# Side-chain replacements in a minibinder against a Methylobacteriaceae nuclease

The site on this Methylobacteriaceae nuclease posed a mixed chemical problem. It combined an exposed strand edge, hydrophobic side chains, glycine-rich loops and charges of both signs, so a binder had to cover nonpolar surface without stranding the polar groups beside it. All structures and binding outcomes described here were computed, not measured.

Target sequence: MRIGCVLVLTGLTVPSGAGALDAPADVVAFAGAARHHIGERVTLDHCHLVYANEDEITCIGLSPQDADGTVRAAGKLLIRVAAAETRGRTRALAMCAGGGLGEDCEVSVSGEVFDASRSFGLGEAQLMGLREATICWPD

Starting binder, 68 residues: EEIVKFAVDNQGHTFDFEIPKSKVNPEGIRAAFYVGKKAALARGFSEKLANAVGLAYTGTLRWIKKHQ

Folding the sequences together gives this model.
């Protein structure tokens, strides 16, 4: 049996416990709170994979279109996939590497929050990432 | 003519973009990458970070196209 995002939803009555994390559940909301969760493992929804290479995957968050008709992209997040997650890495490289042009690159990601700022030549706490990450695909 | 609008927030900067809906196609999306990248470079972003802004432009437009 494959364990993925879908299995959790098949009528389980056991609460998937709210862990120690009361963080926002999606990438956009997480951007404002991320530095408070360094070292914690989180799961974020609505991660839009826009770049992938062998070492790193990048996602952004997209806010819903508000009353002025503007969609907002924020919450850039660096994803370092766990070594054991070879299929997820391979799928991201195949479908999501070309500037986000592939379909169905909106995923949930789980991983440990870390400060990724130095990978981009930034000062501390300017860019967060998830390491040892797993990707939960919508199929 | 209907205009598609989005904004990319990165490193304390907001990058606004508008494009006619008729131009939200593969060619227009590819062009938007360079618009975003050049805007970020002009604000002093590194090459790597400017690429990330360009990718956010293309990813946002693809999402908008899918959810028309």
């Amino acid at each position: 049996m494959r364990i993925g995002c879908v299995l959790v939803l098949t009528g389980l009555t056991v609460p998937s416990g709210a862990g120690a994390l009361d963080a926002p559940a999606d990438v956009v909301a997480f951007a404002g709170a991320a530095r408070h969760h360094i070292g914690e493992r989180v799961t974020l929804d609505h991660c839009h994979l826009v770049y992938a290479n062998e070492d790193e995957i990048t996602c952004i968050g997209l806010s819903p279109q508000d009353a002025d008709g503007t969609v907002r992209a924020a919450g850039k997040l660096l994803i370092r996939v766990a070594a054991a997650e070879t299929r997820g890495r391979t799928r991201a490289l195949a479908m999501c590497a070309g500037g986000g042009l592939g379909e169905d690159c909106e995923v949930s990601v789980s991983g440990e929050v870390f400060d990724a700022s130095r990978s981009f030549g930034l000062g501390e706490a300017q860019l967060m990432g998830l390491r040892e990450a797993t990707i939960c695909w919508p199929d | 003519e209907e205009i598609v609008k989005f904004a990319v927030d990165n490193q304390g900067h907001t990058f606004d973009f508008e494009i006619p809906k008729s131009k939200v196609n593969p060619e227009g999306i590819r062009a938007a990458f360079y618009v975003g990248k050049k805007a970020a470079l002009a604000r002093g972003f590194s090459e790597k970070l400017a690429n990330a802004v360009g990718l956010a432009y293309t990813g946002t437009l693809r999402w908008i196209k899918k959810h028309q």

In the starting model, the binder's first strand paired with the target backbone at V71 and A73, while its second helix lay across target Y51, I60, L62 and F120. Each round made one replacement in the template, meaning the best design so far.

## Round 1: L55->Y

Binder L55, on the second helix, rested against target Y51. My read on L55->Y was a large gain in predicted affinity, and the variant became the template. The tyrosine kept the Y51 contact and also reached target V50 and G98, so the larger ring probably covered surface that leucine could not span.

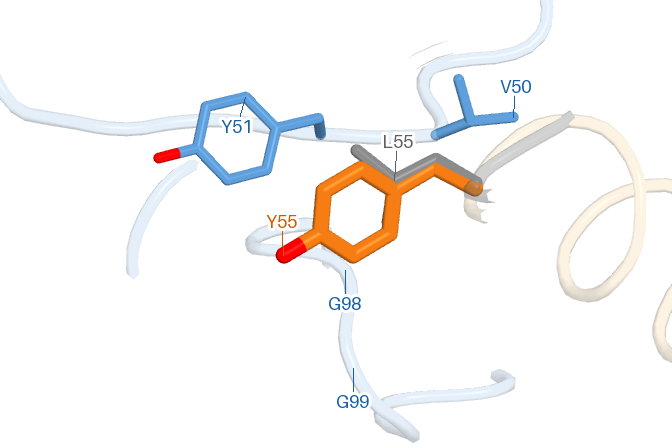
L55->Y beside target V50, Y51, G98 and G99, with the old side chain gray, the new one orange and target residues blue. The close-ups each come from a single predicted structure, whose polar contacts are dashed; the text goes by what most predictions agree on, which may be fewer bonds.

## Round 2: R62->P

Binder R62, farther along that helix, hydrogen-bonded to the backbone of target G100. For the R62->P variant, predicted affinity fell far below the template's. No reliable bound arrangement emerged. Proline cannot donate that hydrogen bond and tends to disrupt helices, and either effect could have been responsible.

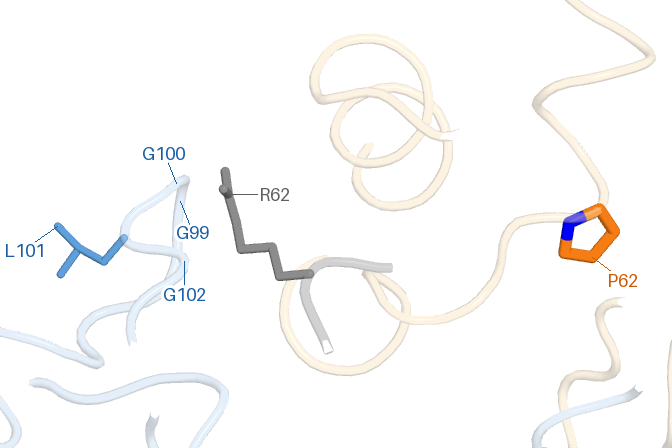
R62->P laid onto the earlier design's pose, near target G99, G100, L101 and G102.

## Round 3: K5->M

Binder K5, on the first strand, touched target T70 and paired with the backbone of V71. The model said K5->M greatly weakened the interface. Methionine only grazed those residues, and binder A52 lost contact with target K76. The lysine's charge may have helped position the strand near acidic target D68, although no salt bridge was seen.

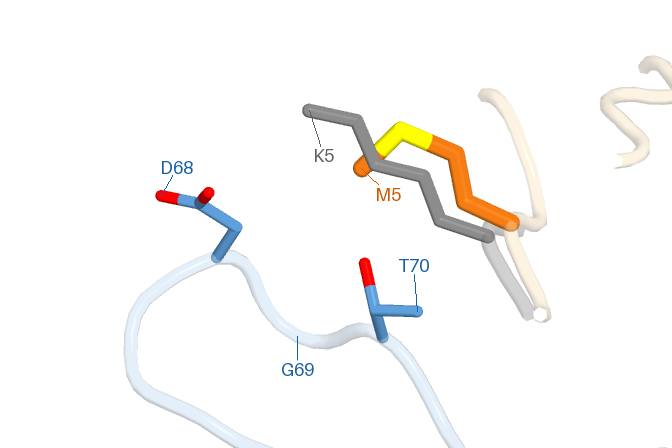
K5->M near target D68, G69 and T70.

## Round 4: Q11->S

Binder Q11, in the loop after the first strand, leaned on target L122. I read Q11->S as a large loss in predicted affinity. Serine made no lasting contact, binder K48 lost its hydrogen bond to target S119, and binder L49 came away from target F120. Serine was probably too short to support this corner of the interface.

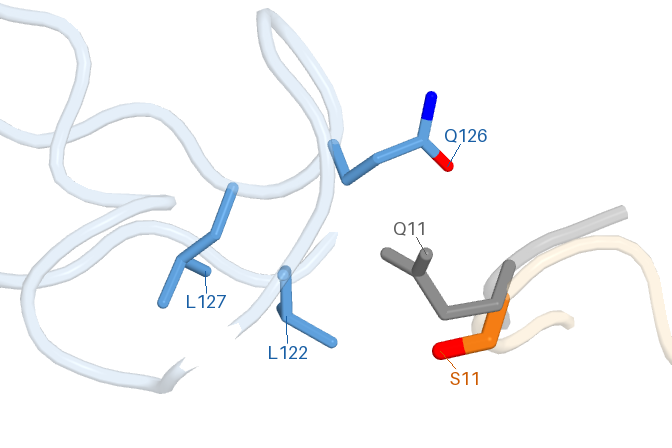
Q11->S with target L122, Q126 and L127.

## Round 5: F6->V

Binder F6, on the pairing strand, lay against target V71. With F6->V, computed affinity rose, and the replacement joined Y55 in the template. Valine itself only brushed target T70 and V71, but binder T60 gained contact with V71 and binder R62 hydrogen-bonded to the backbone of target G98. The benefit may have been indirect, since beta-branched valine favors a strand conformation.

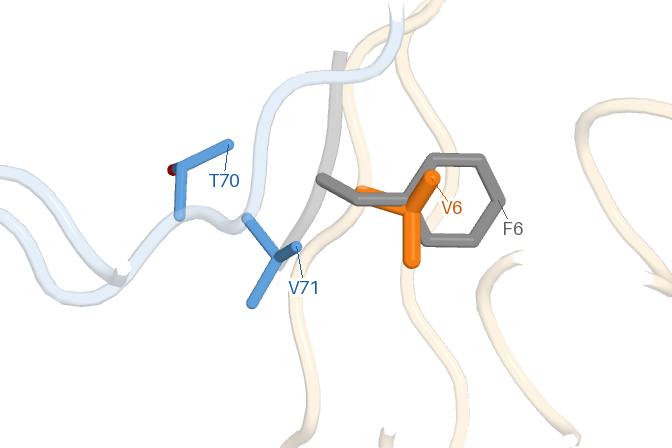
F6->V beside target T70 and V71.

## Round 6: T14->D

Binder T14, on the second strand, made only glancing contact with target R72. According to the model, T14->D weakened the interface severely. The aspartate found no steady partner, and the salt bridge from binder D9 to target R72 disappeared, although binder K66 picked up target E103. A second carboxylate nearby perhaps disturbed the existing ion pair.

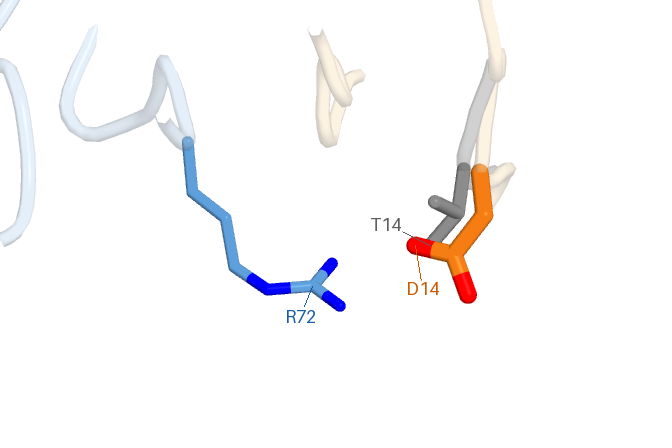
T14->D near target R72.

## Round 7: K5->M

In the template that now carried V6, binder K5 still touched target T70 and paired with V71. My read on K5->M in this background was a large predicted loss of affinity. This time the binder could not be placed with confidence, which again suggested that a neutral chain of similar length could not stand in for lysine.

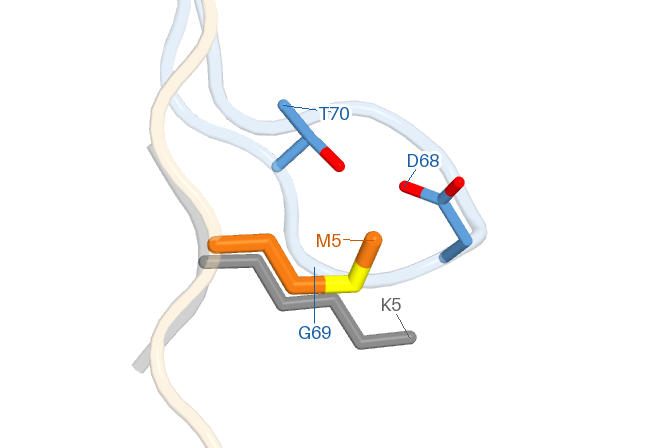
K5->M beside target D68, G69 and T70.

## Round 8: Q11->K

Binder Q11 still sat against target L122. For the Q11->K variant, predicted affinity dropped relative to the template. Lysine only skimmed target L122 and Q126, and binder L49 lost target F120. Length alone was apparently insufficient, and a charged tip may have suited this spot less well than an amide.

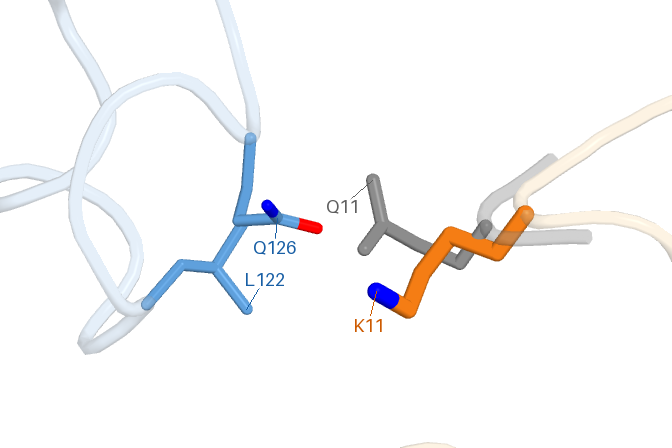
Q11->K with target L122 and Q126.

## Round 9: T58->Y

Binder T58, on the second helix, scarcely reached target G98. The model said T58->Y weakened the interface. Yet the tyrosine lay against target G98 and L101 and hydrogen-bonded to the G98 backbone, while binder R62 switched its hydrogen bond from there to the backbone of target L49. Displacing the arginine may have cost more than the ring added, though the contacts did not settle this.

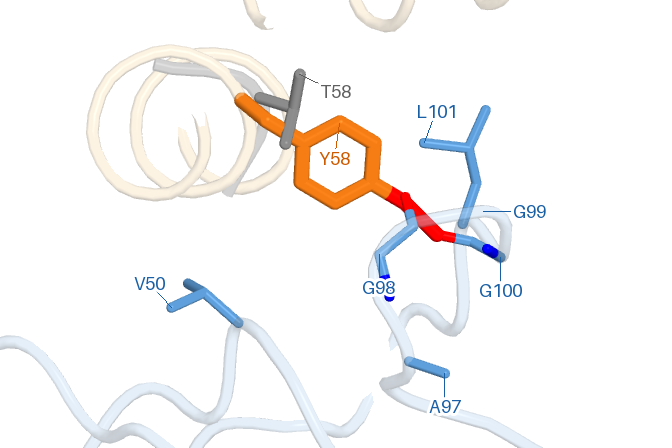
T58->Y among target V50 and residues A97 through L101.

## Round 10: W63->L

Binder W63, late in the second helix, spanned target H48, L62 and V71. I took W63->L to be a large loss in modelled affinity. The variant gave no trustworthy complex to inspect. Leucine, though hydrophobic, was probably too small to bridge the patch that the indole had covered.

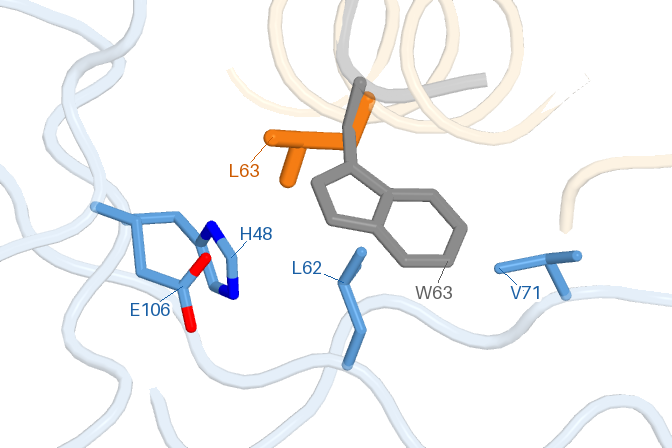
W63->L with target H48, L62, V71 and E106.

## Round 11: K48->Q

Binder K48, early in the second helix, formed a salt bridge with target E56, hydrogen-bonded to the S119 backbone and lay along F120. With K48->Q, computed affinity fell steeply. Glutamine retained only the F120 contact, implying that the ammonium group's polar interactions supplied much of this position's value.

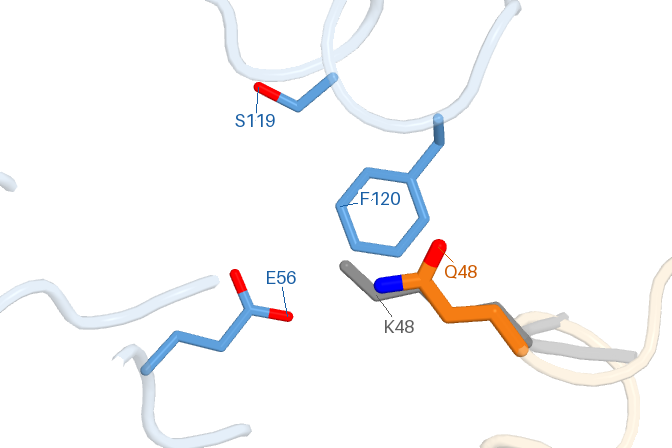
K48->Q beside target E56, S119 and F120.

## Round 12: L49->W

Binder L49, next along the helix, nestled against target F120 and L122. In the model, L49->W left the interface much weaker. Tryptophan touched target K76, L122 and L127 but gave up F120. Binder Q11 also lost its contact, and binder K48 and R62 their hydrogen bonds to the target backbone, as though the bulky ring had shifted the binder's seating.

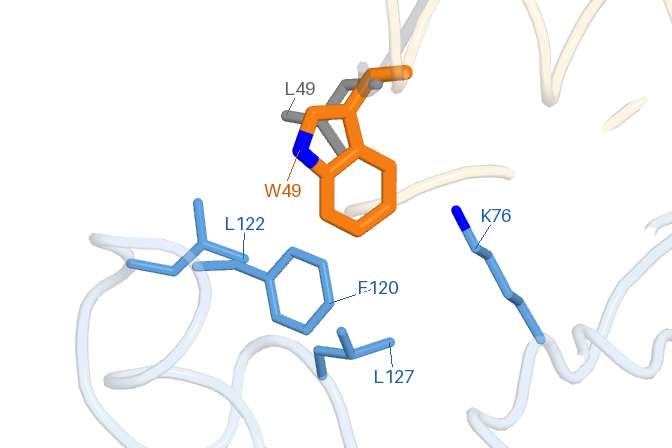
L49->W among target K76, F120, L122 and L127.

## Round 13: A7->Y

Binder A7 sat in the middle of the strand pairing, hydrogen-bonded through its backbone to target V71 and A73 and touching R72. My read on A7->Y was a heavy loss of predicted affinity. No dependable binding mode was found. I suspected that the ring could not fit where the two backbones approached so closely.

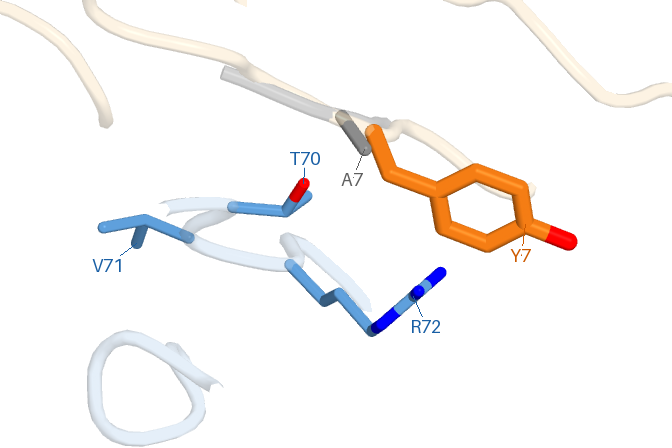
A7->Y near target T70, V71 and R72.

## Round 14: T60->V

Binder T60, on the second helix, contacted target L62 and V71. For the T60->V variant, predicted affinity stayed about level, and the template kept threonine. Valine held on to target V71 and traded L62 for A73. The two side chains are similar in shape, so the hydroxyl probably mattered little.

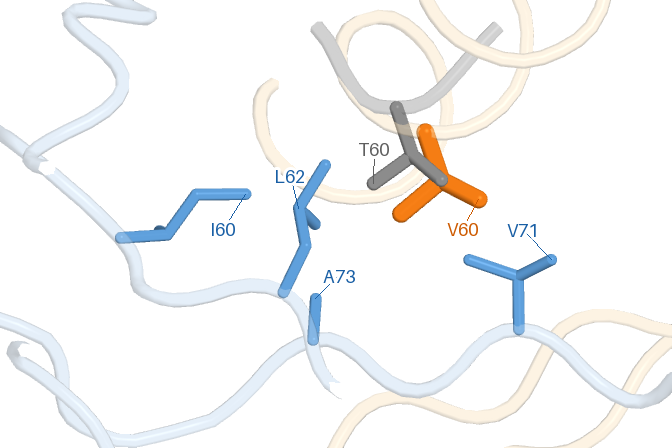
T60->V with target I60, L62, V71 and A73.

## Round 15: K5->R

Binder K5 had its side chain on target T70 and its backbone bonded to V71. The model said K5->R weakened the interface. Arginine preserved both interactions, so the contacts did not explain the loss. The penalty was milder than methionine's, consistent with positive charge helping and lysine's shape fitting better.

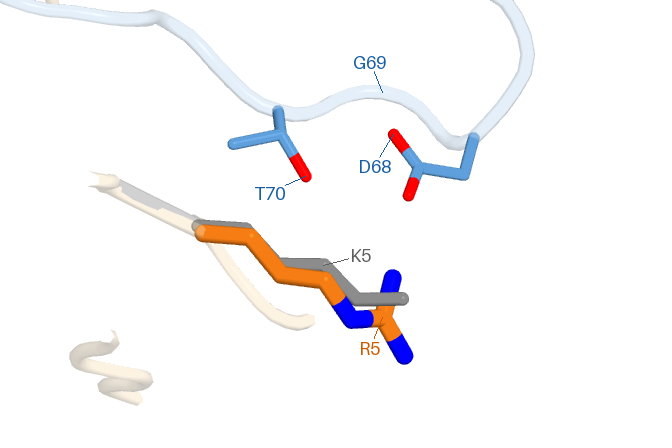
K5->R near target D68, G69 and T70.

## Round 16: Q11->L

Binder Q11 had target L122 as its one steady partner. I read Q11->L as a loss in predicted affinity. Leucine kept that contact, leaving no obvious cause. Taken with serine and lysine, it suggested that this loop position favored glutamine's combination of reach and neutral polarity.

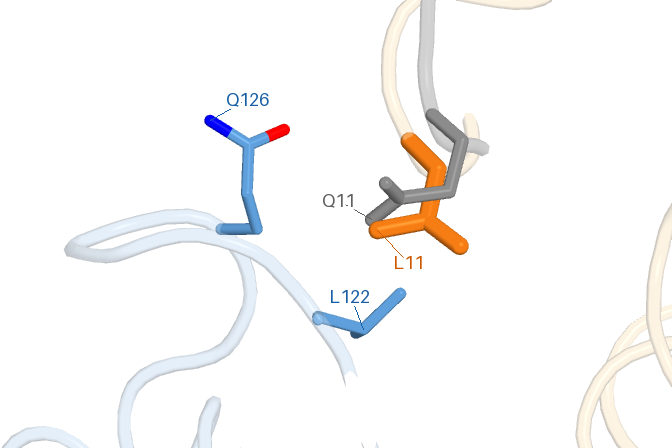
Q11->L beside target L122 and Q126.

## Round 17: L49->G

Binder L49 supplied hydrophobic contact with target F120 and L122. For L49->G, modelled affinity declined relative to the template. Glycine held neither residue, binder Q11 moved from target L122 to A125, and binder K48 lost its bond to target S119. Since tryptophan had also fared poorly, a medium-sized nonpolar side chain seemed the best fit.

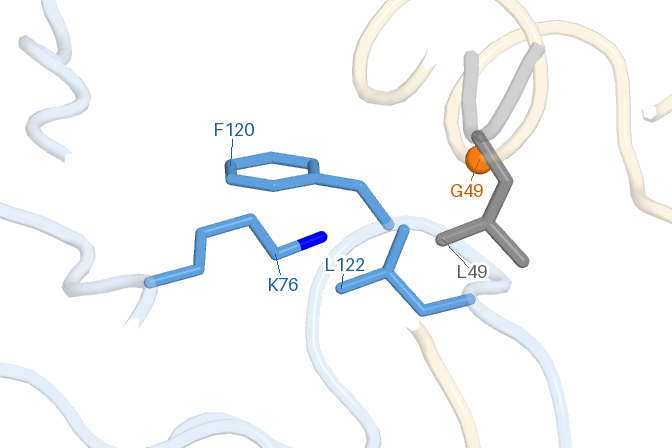
L49->G with target K76, F120 and L122.

## Round 18: A56->D

Binder A56, midway along the second helix, was only in faint contact with target I60. The model said A56->D strengthened the interface, and the variant became the template. Aspartate settled against I60 and formed a salt bridge with target K76, although binder Y55 lost target V50. The new ion pair probably paid for bringing a carboxylate into the interface.

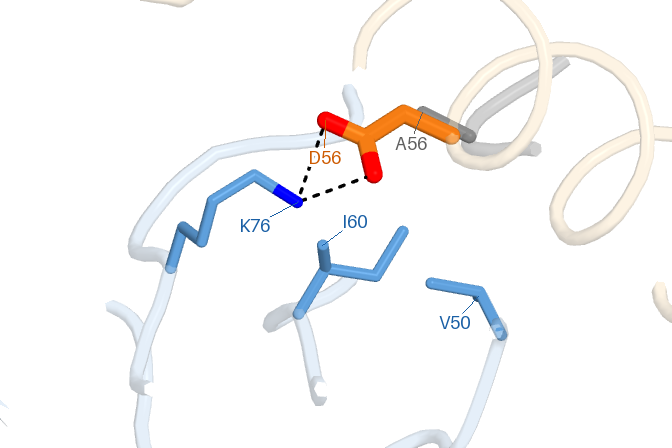
A56->D beside target V50, I60 and K76.

## L55->Y + F6->V + A56->D

The best design carried these three replacements. Its complex was modelled with confidence, and its predicted binding was far better than the starting design's.

Final binder sequence: EEIVKVAVDNQGHTFDFEIPKSKVNPEGIRAAFYVGKKAALARGFSEKLANAVGYDYTGTLRWIKKHQ

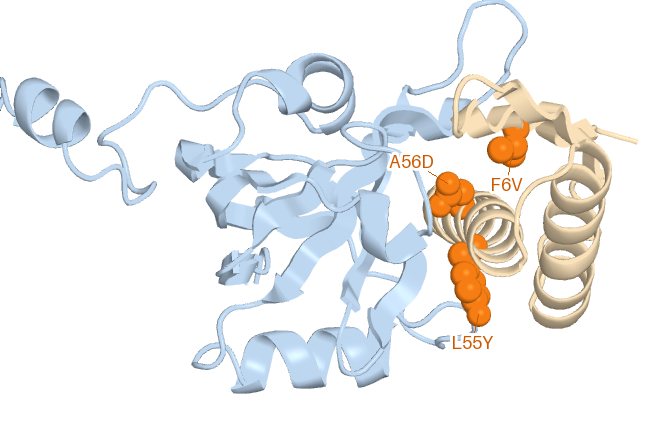
The whole final complex, with the target pale blue, the binder pale orange and the side chains that differ from the start as orange spheres.

## What this target wanted from a binder

The predictions favored a binder strand paired with target V71 and A73, carrying lysine at position 5, valine at 6, a small alanine at 7 and an aspartate at 9 facing target R72. In the following loop, glutamine at 11 was preferred against target L122.

On the helix, they favored complementary charges, with binder K48 at target E56 and binder D56 at target K76. Binder K66 also paired with target D104 but was never varied. The preferred packing residues matched their patches in size: leucine at 49 for target F120 and L122, tyrosine at 55 for target Y51 and G98, and tryptophan at 63 for target H48, L62 and V71. Binder R62 offered a hydrogen bond to the target's glycine-rich loop, and position 60 accepted threonine or valine.

The predictions disfavored added bulk at binder positions 7, 49 and 58, smaller side chains at 11, 49 and 63, neutral replacements at 5 and 48, proline at 62, and aspartate at 14. Added charge fared best where it formed a new salt bridge without breaking an existing one.